# Changing a nanobody against a Thiomicrorhabdus protein

The target is a dinitrogenase iron-molybdenum cofactor biosynthesis domain-containing protein from Thiomicrorhabdus, possibly just one domain of it.

Target sequence: MKIAISSIDGKTICGDAGSCQGFLIYEISTNQTIHQTYIELSREQILKNLTTPISDIPDHPLTDINAFITQSIEKELQSRLESDDIKVVKTKDHEPLMALNQIELTCH

Starting nanobody: QVQLQESGGGLVQPGGSLRLSCAASGSGFNPVIMGWYRQDPGKGRELVALIDMLGNIVYAGSVKGRFTISRDNAKNTVYLEMSSLKPEDTAVYYCNALPLLASGRLRNFWGQGTQVTVSS

Structure prediction before any mutation:
Amino acid sequence: MKIAISSIDGKTICGDAGSCQGFLIYEISTNQTIHQTYIELSREQILKNLTTPISDIPDHPLTDINAFITQSIEKELQSRLESDDIKVVKTKDHEPLMALNQIELTCH
Amino acid sequence: QVQLQESGGGLVQPGGSLRLSCAASGSGFNPVIMGWYRQDPGKGRELVALIDMLGNIVYAGSVKGRFTISRDNAKNTVYLEMSSLKPEDTAVYYCNALPLLASGRLRNFWGQGTQVTVSS
């Protein structure tokens, strides 16, 4: 499972998903391994600049994510992500660990 | 099915200390995130502390510096050491675990809760 979190500083949840250049990536496997990485998008990779779904862009750094956590996102971008079966979570929290816990709280 | 069993709650005077523990029962269960929430009657649950398998920790601002969360991954057990307890810390404390299930889902599991009462 891959979870992307918008993060300008690589430590806290911050920024708008569409204009954000930086993302924390949590990769969690059933083998109980966790990888946490920080990535930066090029200007042409920034989500608001895309005209096609991420699934149509094989080299995009956010390819194959299962969930997206951010503080703000425009409805058009959210709809585009959800059409690719990406769960979109909006949060007022600044701590990634708190937001990761909330994913299941909304799926009761 | 995963079951979480809390222990260590009770009545304590202001300034006192308690240690909560929560053990996960069930084979093959290894939660990515474990932690503690608390709830006053008539209110929603509020975060107290979270810890992941990498040792990253988050505390609520109201408990930072007074509470310490720790985890024994071999026993699938999380601990909360509470010190300098205040009357406002009075609540039911719920253990929380977030495993990645074999189905590929992240799903929260909750304990039944343990009462902590801080009263003079």

The site includes a helical stretch bearing the target's Leu97, Met98, Leu100 and Asn101, strand residues such as Met1 and Ile28, and loop residues such as Gln32 and Ile34. The binder is a nanobody with three binding loops, CDR1 to CDR3, numbered sequentially rather than by an antibody scheme.

Every structure and binding effect here is computed, and however plausible, none has been measured. Each mutant is compared with the parent sequence, meaning the best design so far.

## I57K and A102H

Q: What happens with lysine at 57 in CDR2 and histidine at 102 in CDR3?

A: Predicted affinity holds steady, and neither change is kept. Before and after, these positions only graze the target's Leu97 and Thr30, respectively, which probably leaves room for different chemistry.

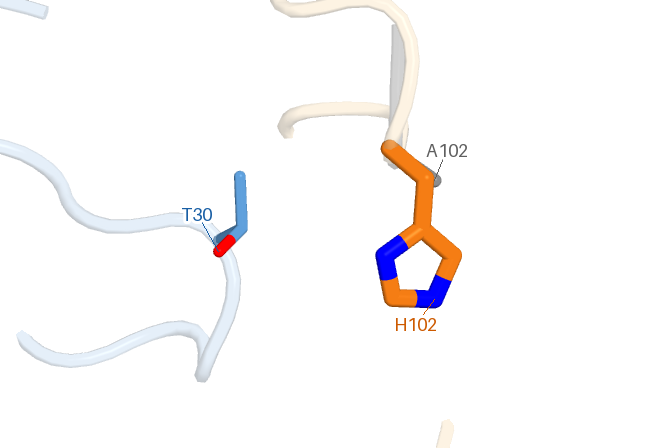
A102H beside target Thr30, with the old side chain gray, the new one orange and target residues blue. Each close-up shows one of several predicted models, with close polar atoms joined by dashes; the text follows the consensus of the predictions, so the two can differ.

## L50R and N56D

Q: How does CDR2 respond to arginine at 50 and aspartate at 56?

A: Predicted affinity falls sharply, so the parent sequence stays. Binder Leu50 rests against the target's Leu97, Met98 and Asn101, while Asn56 skims Gln36 and Leu97. The mutant cannot be placed reliably. Burying a charge against a largely greasy surface may be costly, though neither change is tested alone.

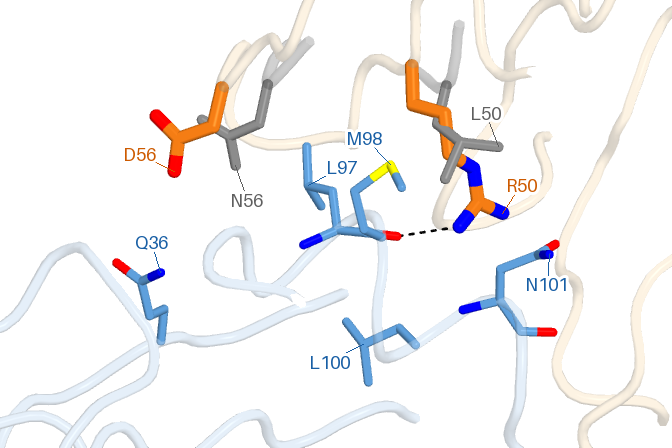
L50R and N56D with target Gln36, Leu97, Met98, Leu100 and Asn101.

## L50G and I57L

Q: What if CDR2 takes glycine at 50 and leucine at 57?

A: This is a poorer predicted binder and is set aside. Glycine has no side chain, so position 50 loses the target's Met98 and Asn101 and scarcely reaches Leu97. Position 57 stays peripheral, making the lost packing the likelier cause.

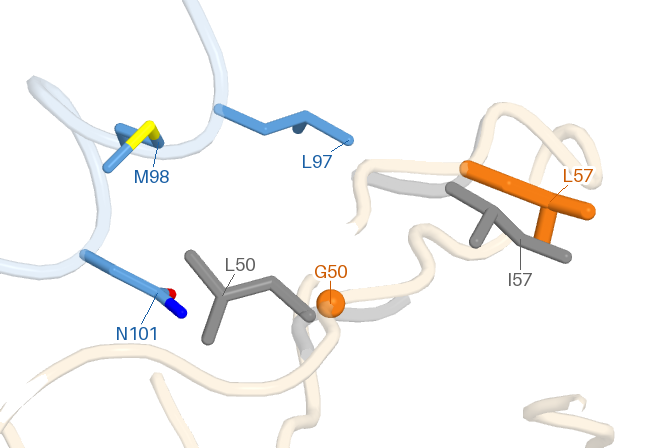
L50G and I57L with target Leu97, Met98 and Asn101.

## V32N and L50V

Q: How do asparagine at 32 in CDR1 and valine at 50 in CDR2 fare?

A: Predicted affinity falls, and both are dropped. Binder Val32 packs against the target's Ile28 and Ile34; asparagine keeps Ile34 but trades Ile28 for packing and a hydrogen bond with Gln32. The shorter Val50 no longer reaches target Met98. Either loss of hydrophobic contact could matter, even though binder Leu98 now meets target Asn101.

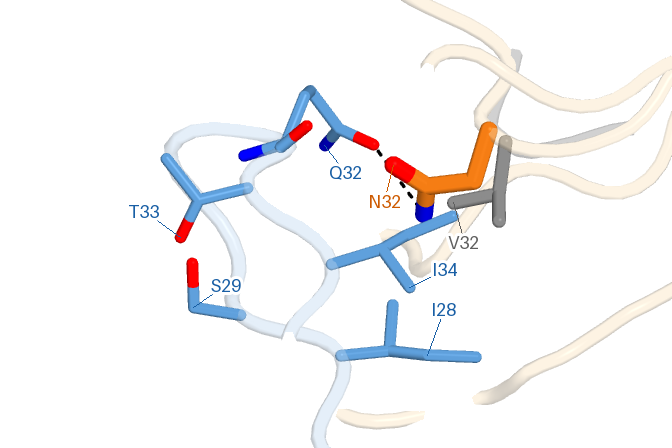
V32N with target Ile28, Ser29, Gln32, Thr33 and Ile34.

## N56V

Q: What does a hydrophobic valine do at 56 in CDR2?

A: Predicted affinity is essentially unchanged, so asparagine stays. Valine still brushes the target's Leu97 but leaves Gln36, and binder Met53 loses its packing against target Gln32. These contacts appear to contribute little here.

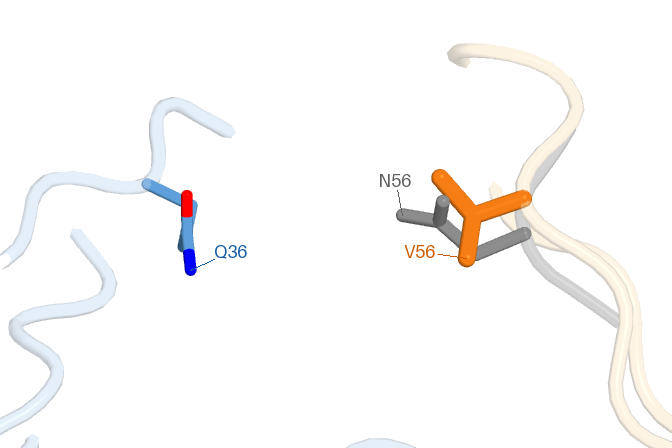
N56V beside target Gln36.

## P31I

Q: What follows when isoleucine replaces proline at 31 in CDR1?

A: Predicted affinity rises, and this mutant becomes the parent sequence. Proline only grazes the target's Gln32, and isoleucine makes no lasting contact, so contacts do not explain the gain. Removing proline's backbone constraint may let the loop settle differently.

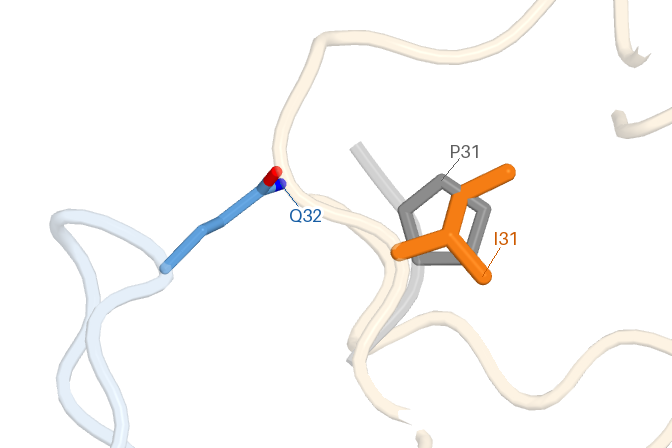
P31I beside target Gln32.

## L98Y and L100W

Q: How does CDR3 handle aromatic side chains at 98 and 100?

A: The mutant is about as good a predicted binder, and is not kept. Where binder Leu98 makes only slight contact, tyrosine packs against the target's Leu100, Asn101 and Ile103 and hydrogen-bonds to the backbone of Leu100 and Ile103. Binder Trp100 keeps target Ile28, gives up Ser29 and adds Met1, Thr30 and Cys107.

Elsewhere, binder Asn108 gains a hydrogen bond to target Asn101, while binder Leu50 loses target Met98. A richer set of contacts need not mean a better prediction.

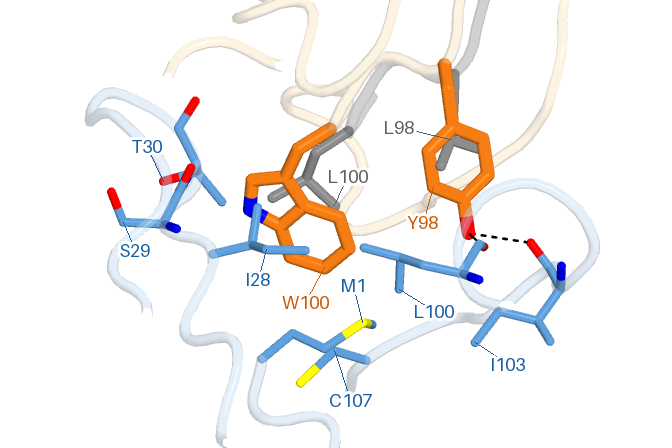
L100W and L98Y with target Met1, Ile28, Ser29, Thr30, Leu100, Ile103 and Cys107.

## L50M

Q: What is the effect of methionine at 50 in CDR2?

A: Predicted affinity stays level, and leucine remains. Methionine covers the same target residues, Leu97, Met98 and Asn101, and binder Asn56 now leans on target Leu97. A flexible hydrophobic side chain of similar size seems an adequate substitute.

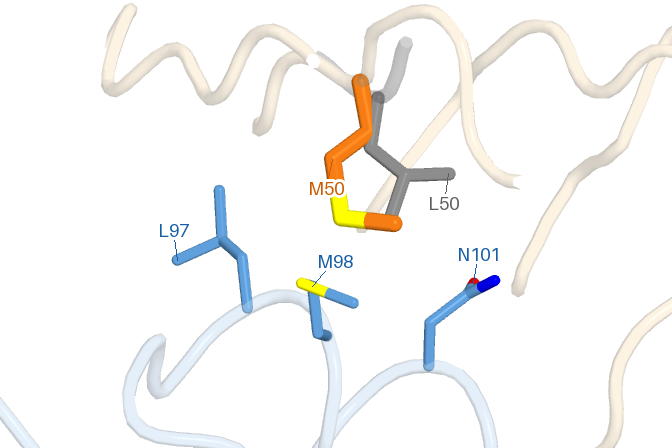
L50M with target Leu97, Met98 and Asn101.

## N30I and A102Q

Q: What comes of isoleucine at 30 in CDR1 with glutamine at 102 in CDR3?

A: This is a better predicted binder, and both changes join P31I in the parent sequence. Binder Asn30 packs against the target's Gln32, whereas isoleucine only skims Ser29, Thr30 and Gln32. Gln102 brushes target Thr30, where alanine has no lasting contact.

Binder Asn56 also gains a hydrogen bond to target Gln36. The benefit may therefore be indirect, and neither change can be credited alone.

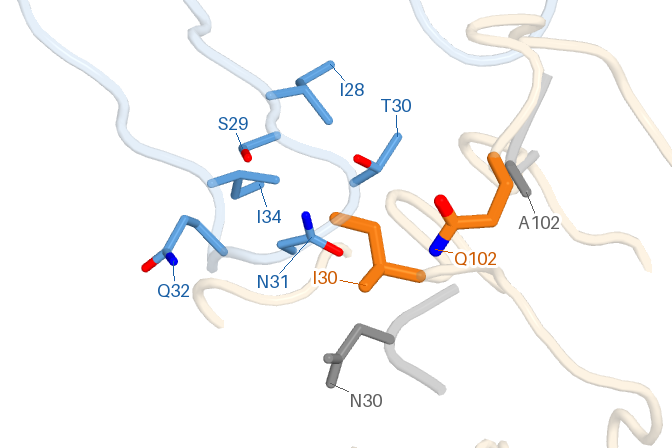
N30I and A102Q with target Ile28, Ser29, Thr30, Asn31, Gln32 and Ile34.

## L106K

Q: What happens when lysine replaces leucine at 106 in CDR3?

A: Predicted affinity falls steeply, and the change is rejected. Binder Leu106 packs against the target's Met1 and Ile103, and its backbone hydrogen-bonds to that of target Leu105. Lysine keeps that bond and adds others to the backbone of target Leu100 and Ile103, but loses the packing. The new bonds apparently cannot pay for putting a charge in this hydrophobic spot.

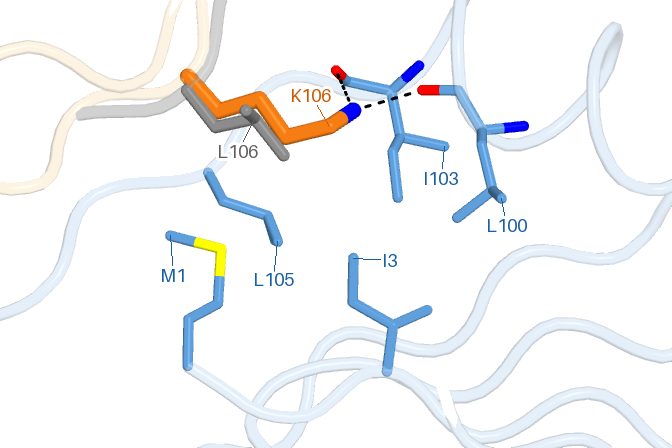
L106K with target Met1, Ile3, Leu100, Ile103 and Leu105.

## V32F and Q102N

Q: How do phenylalanine at 32 in CDR1 and asparagine at 102 in CDR3 compare?

A: Predicted affinity hardly moves, so neither is adopted. Phenylalanine keeps valine's contacts with the target's Ile28 and Ile34 and extends to Tyr26 and Leu100. Asn102 grazes target Thr30 as glutamine does, and binder Val58 picks up target Met98. There seems to be room for a ring at 32, without a clear reward.

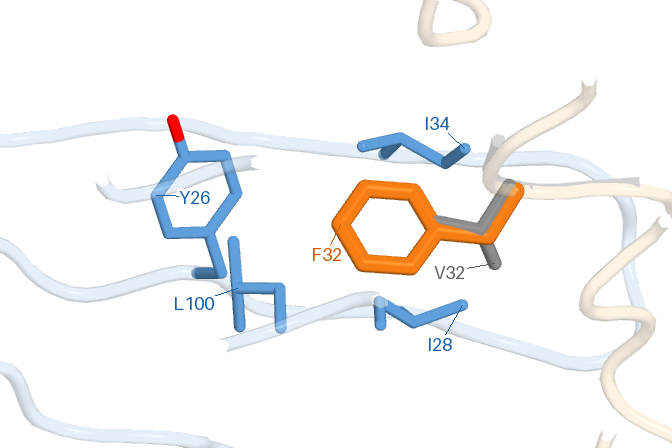
V32F with target Tyr26, Ile28, Ile34 and Leu100.

## L50F

Q: What does phenylalanine do at 50 in CDR2?

A: It makes a poorer predicted binder, so leucine stays. The ring meets the same target residues, Leu97, Met98 and Asn101, so contacts alone do not explain the fall. A bulky, rigid ring may fit this surface less well than leucine or methionine.

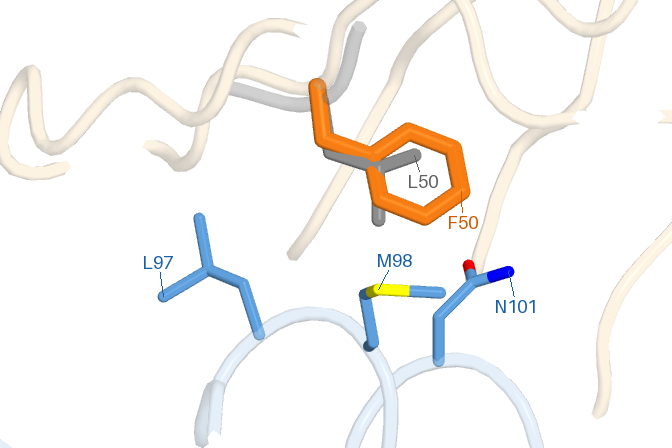
L50F with target Leu97, Met98 and Asn101.

## S103V

Q: What if valine replaces serine at 103 in CDR3?

A: Predicted affinity is much the same, and serine is retained. Both side chains lie at the fringe of the target's Cys107, probably too far away for polarity to matter.

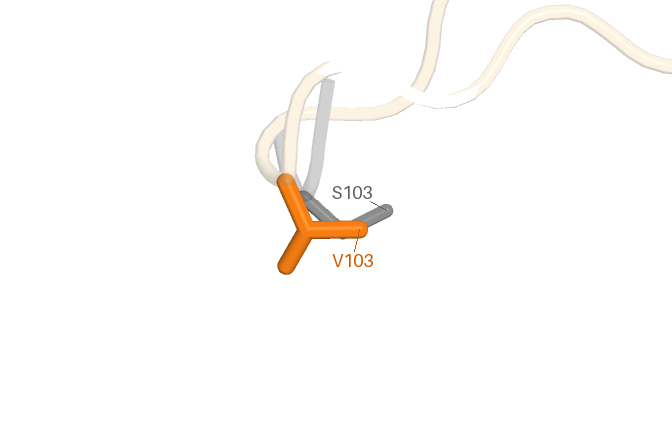
S103V, with no target residue near enough to be drawn.

## L54H and L100Y

Q: How does the binder take to histidine at 54 in CDR2 and tyrosine at 100 in CDR3?

A: Predicted affinity falls, and the parent sequence stands. Binder Leu54 packs against the target's Ile34; histidine instead hydrogen-bonds to that residue's backbone. Binder Tyr100 keeps target Met1 and Ile28 but loses Ser29 and Thr30.

Binder Tyr37 gains a hydrogen bond to target Gln102, while binder Asn56 loses its bond to target Gln36. Reduced packing is a plausible cause, but the two changes cannot be separated.

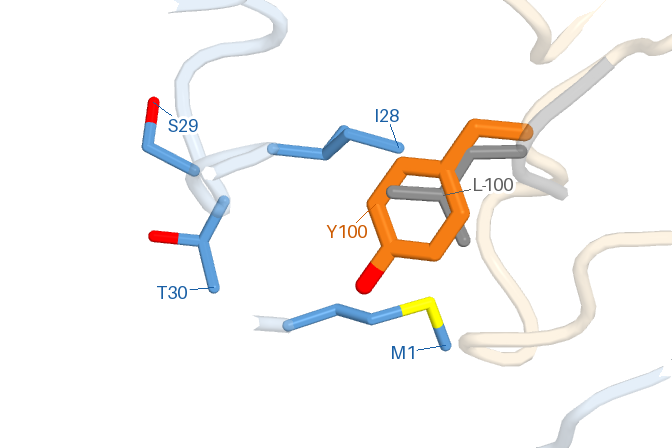
L100Y with target Met1, Ile28, Ser29 and Thr30.

## V58T and L100I

Q: What results from threonine at 58 in CDR2 and isoleucine at 100 in CDR3?

A: The mutant is neither a better nor a poorer predicted binder, and is not carried forward. Unlike valine, the more polar Thr58 misses the target's Leu97, though it keeps Glu95. Binder Ile100 retains target Met1, Ile28 and Thr30, losing only Ser29. These similarly sized replacements seem to preserve enough packing.

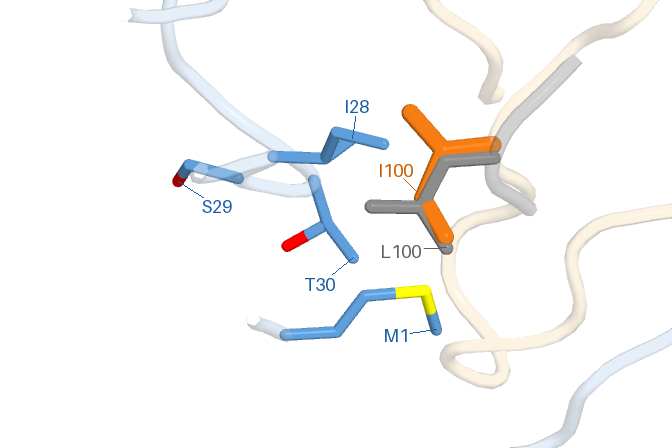
L100I with target Met1, Ile28, Ser29 and Thr30.

## L50R and N56Y

Q: What happens in CDR2 when arginine at 50 is paired with tyrosine at 56?

A: The mutant is a far poorer predicted binder and is discarded. No dependable pose emerges to replace binder Leu50's packing on the target helix, or Asn56's contacts with target Gln36 and Leu97. Arginine is common to both mutants that behave this way, making it the main suspect, although position 56 changes each time too.

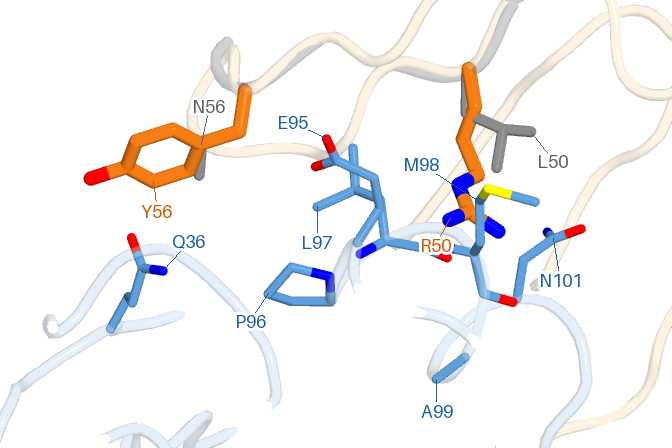
L50R and N56Y laid onto the parent sequence's pose, with target Gln36, Glu95, Pro96, Leu97, Met98, Ala99 and Asn101.

## L98D

Q: What does a negatively charged aspartate do at 98 in CDR3?

A: Predicted affinity shows no real change, and leucine is kept. Packing against the target's Asn101 gives way to a hydrogen bond with it, while binder Leu106 loses target Ile103. Asparagine's amide can donate a hydrogen bond to aspartate, which may explain why a charge is tolerated here.

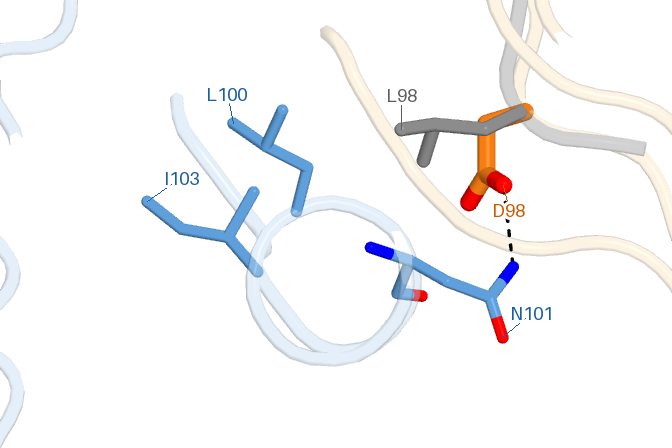
L98D with target Leu100, Asn101 and Ile103.

## I57W

Q: What is the effect of a large tryptophan at 57 in CDR2?

A: Predicted affinity remains about equal, so the parent sequence is retained. Tryptophan, like isoleucine, only skims the target's Leu97, suggesting that this side chain lies mostly outside the interface.

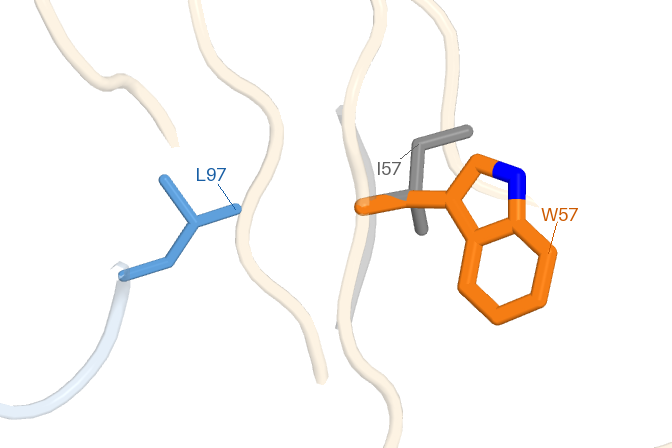
I57W beside target Leu97.

## The resulting design

The best design carries N30I, P31I and A102Q. It is a far better predicted binder than the starting nanobody, and its modelled interface is moderately confident.

Final sequence: QVQLQESGGGLVQPGGSLRLSCAASGSGFIIVIMGWYRQDPGKGRELVALIDMLGNIVYAGSVKGRFTISRDNAKNTVYLEMSSLKPEDTAVYYCNALPLLQSGRLRNFWGQGTQVTVSS

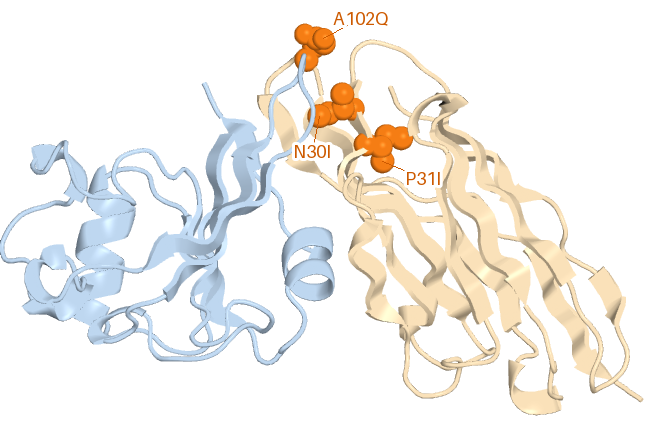
The whole final complex, with the target pale blue, the binder pale orange and side chains that differ from the start as orange spheres.

## What this target wants from a binder

The predictions favor a medium-sized hydrophobic side chain, leucine or methionine, at binder position 50, against the target's Leu97, Met98 and Asn101. They also favor leucine over lysine at 106, beside target Met1 and Ile103. Hydrophobic residues at binder positions 32, 54 and 100 cover the target's Met1, Ile28 and Ile34 between them, though the evidence there comes from paired changes.

Polar contacts complete the modelled interface. Binder Tyr37, Asn96 and Asn108 hydrogen-bond to target Asn101, and binder Asn56 to target Gln36. Binder Arg105 forms a salt bridge with target Glu104, while the backbones of binder Gly104 and Leu106 pair with target Cys107 and Leu105. Apart from Asn56 and Leu106, these positions are untested.

At the edge, the predictions favor isoleucine over proline at binder position 31, and Ile30 together with Gln102, although none packs closely against the target. Binder positions 57, 98 and 103 appear tolerant. The predictions argue against a positive charge at 50 or 106, against shrinking 50 or giving it a ring, and against trading hydrophobic packing at 32, 54 or 106 for hydrogen bonds.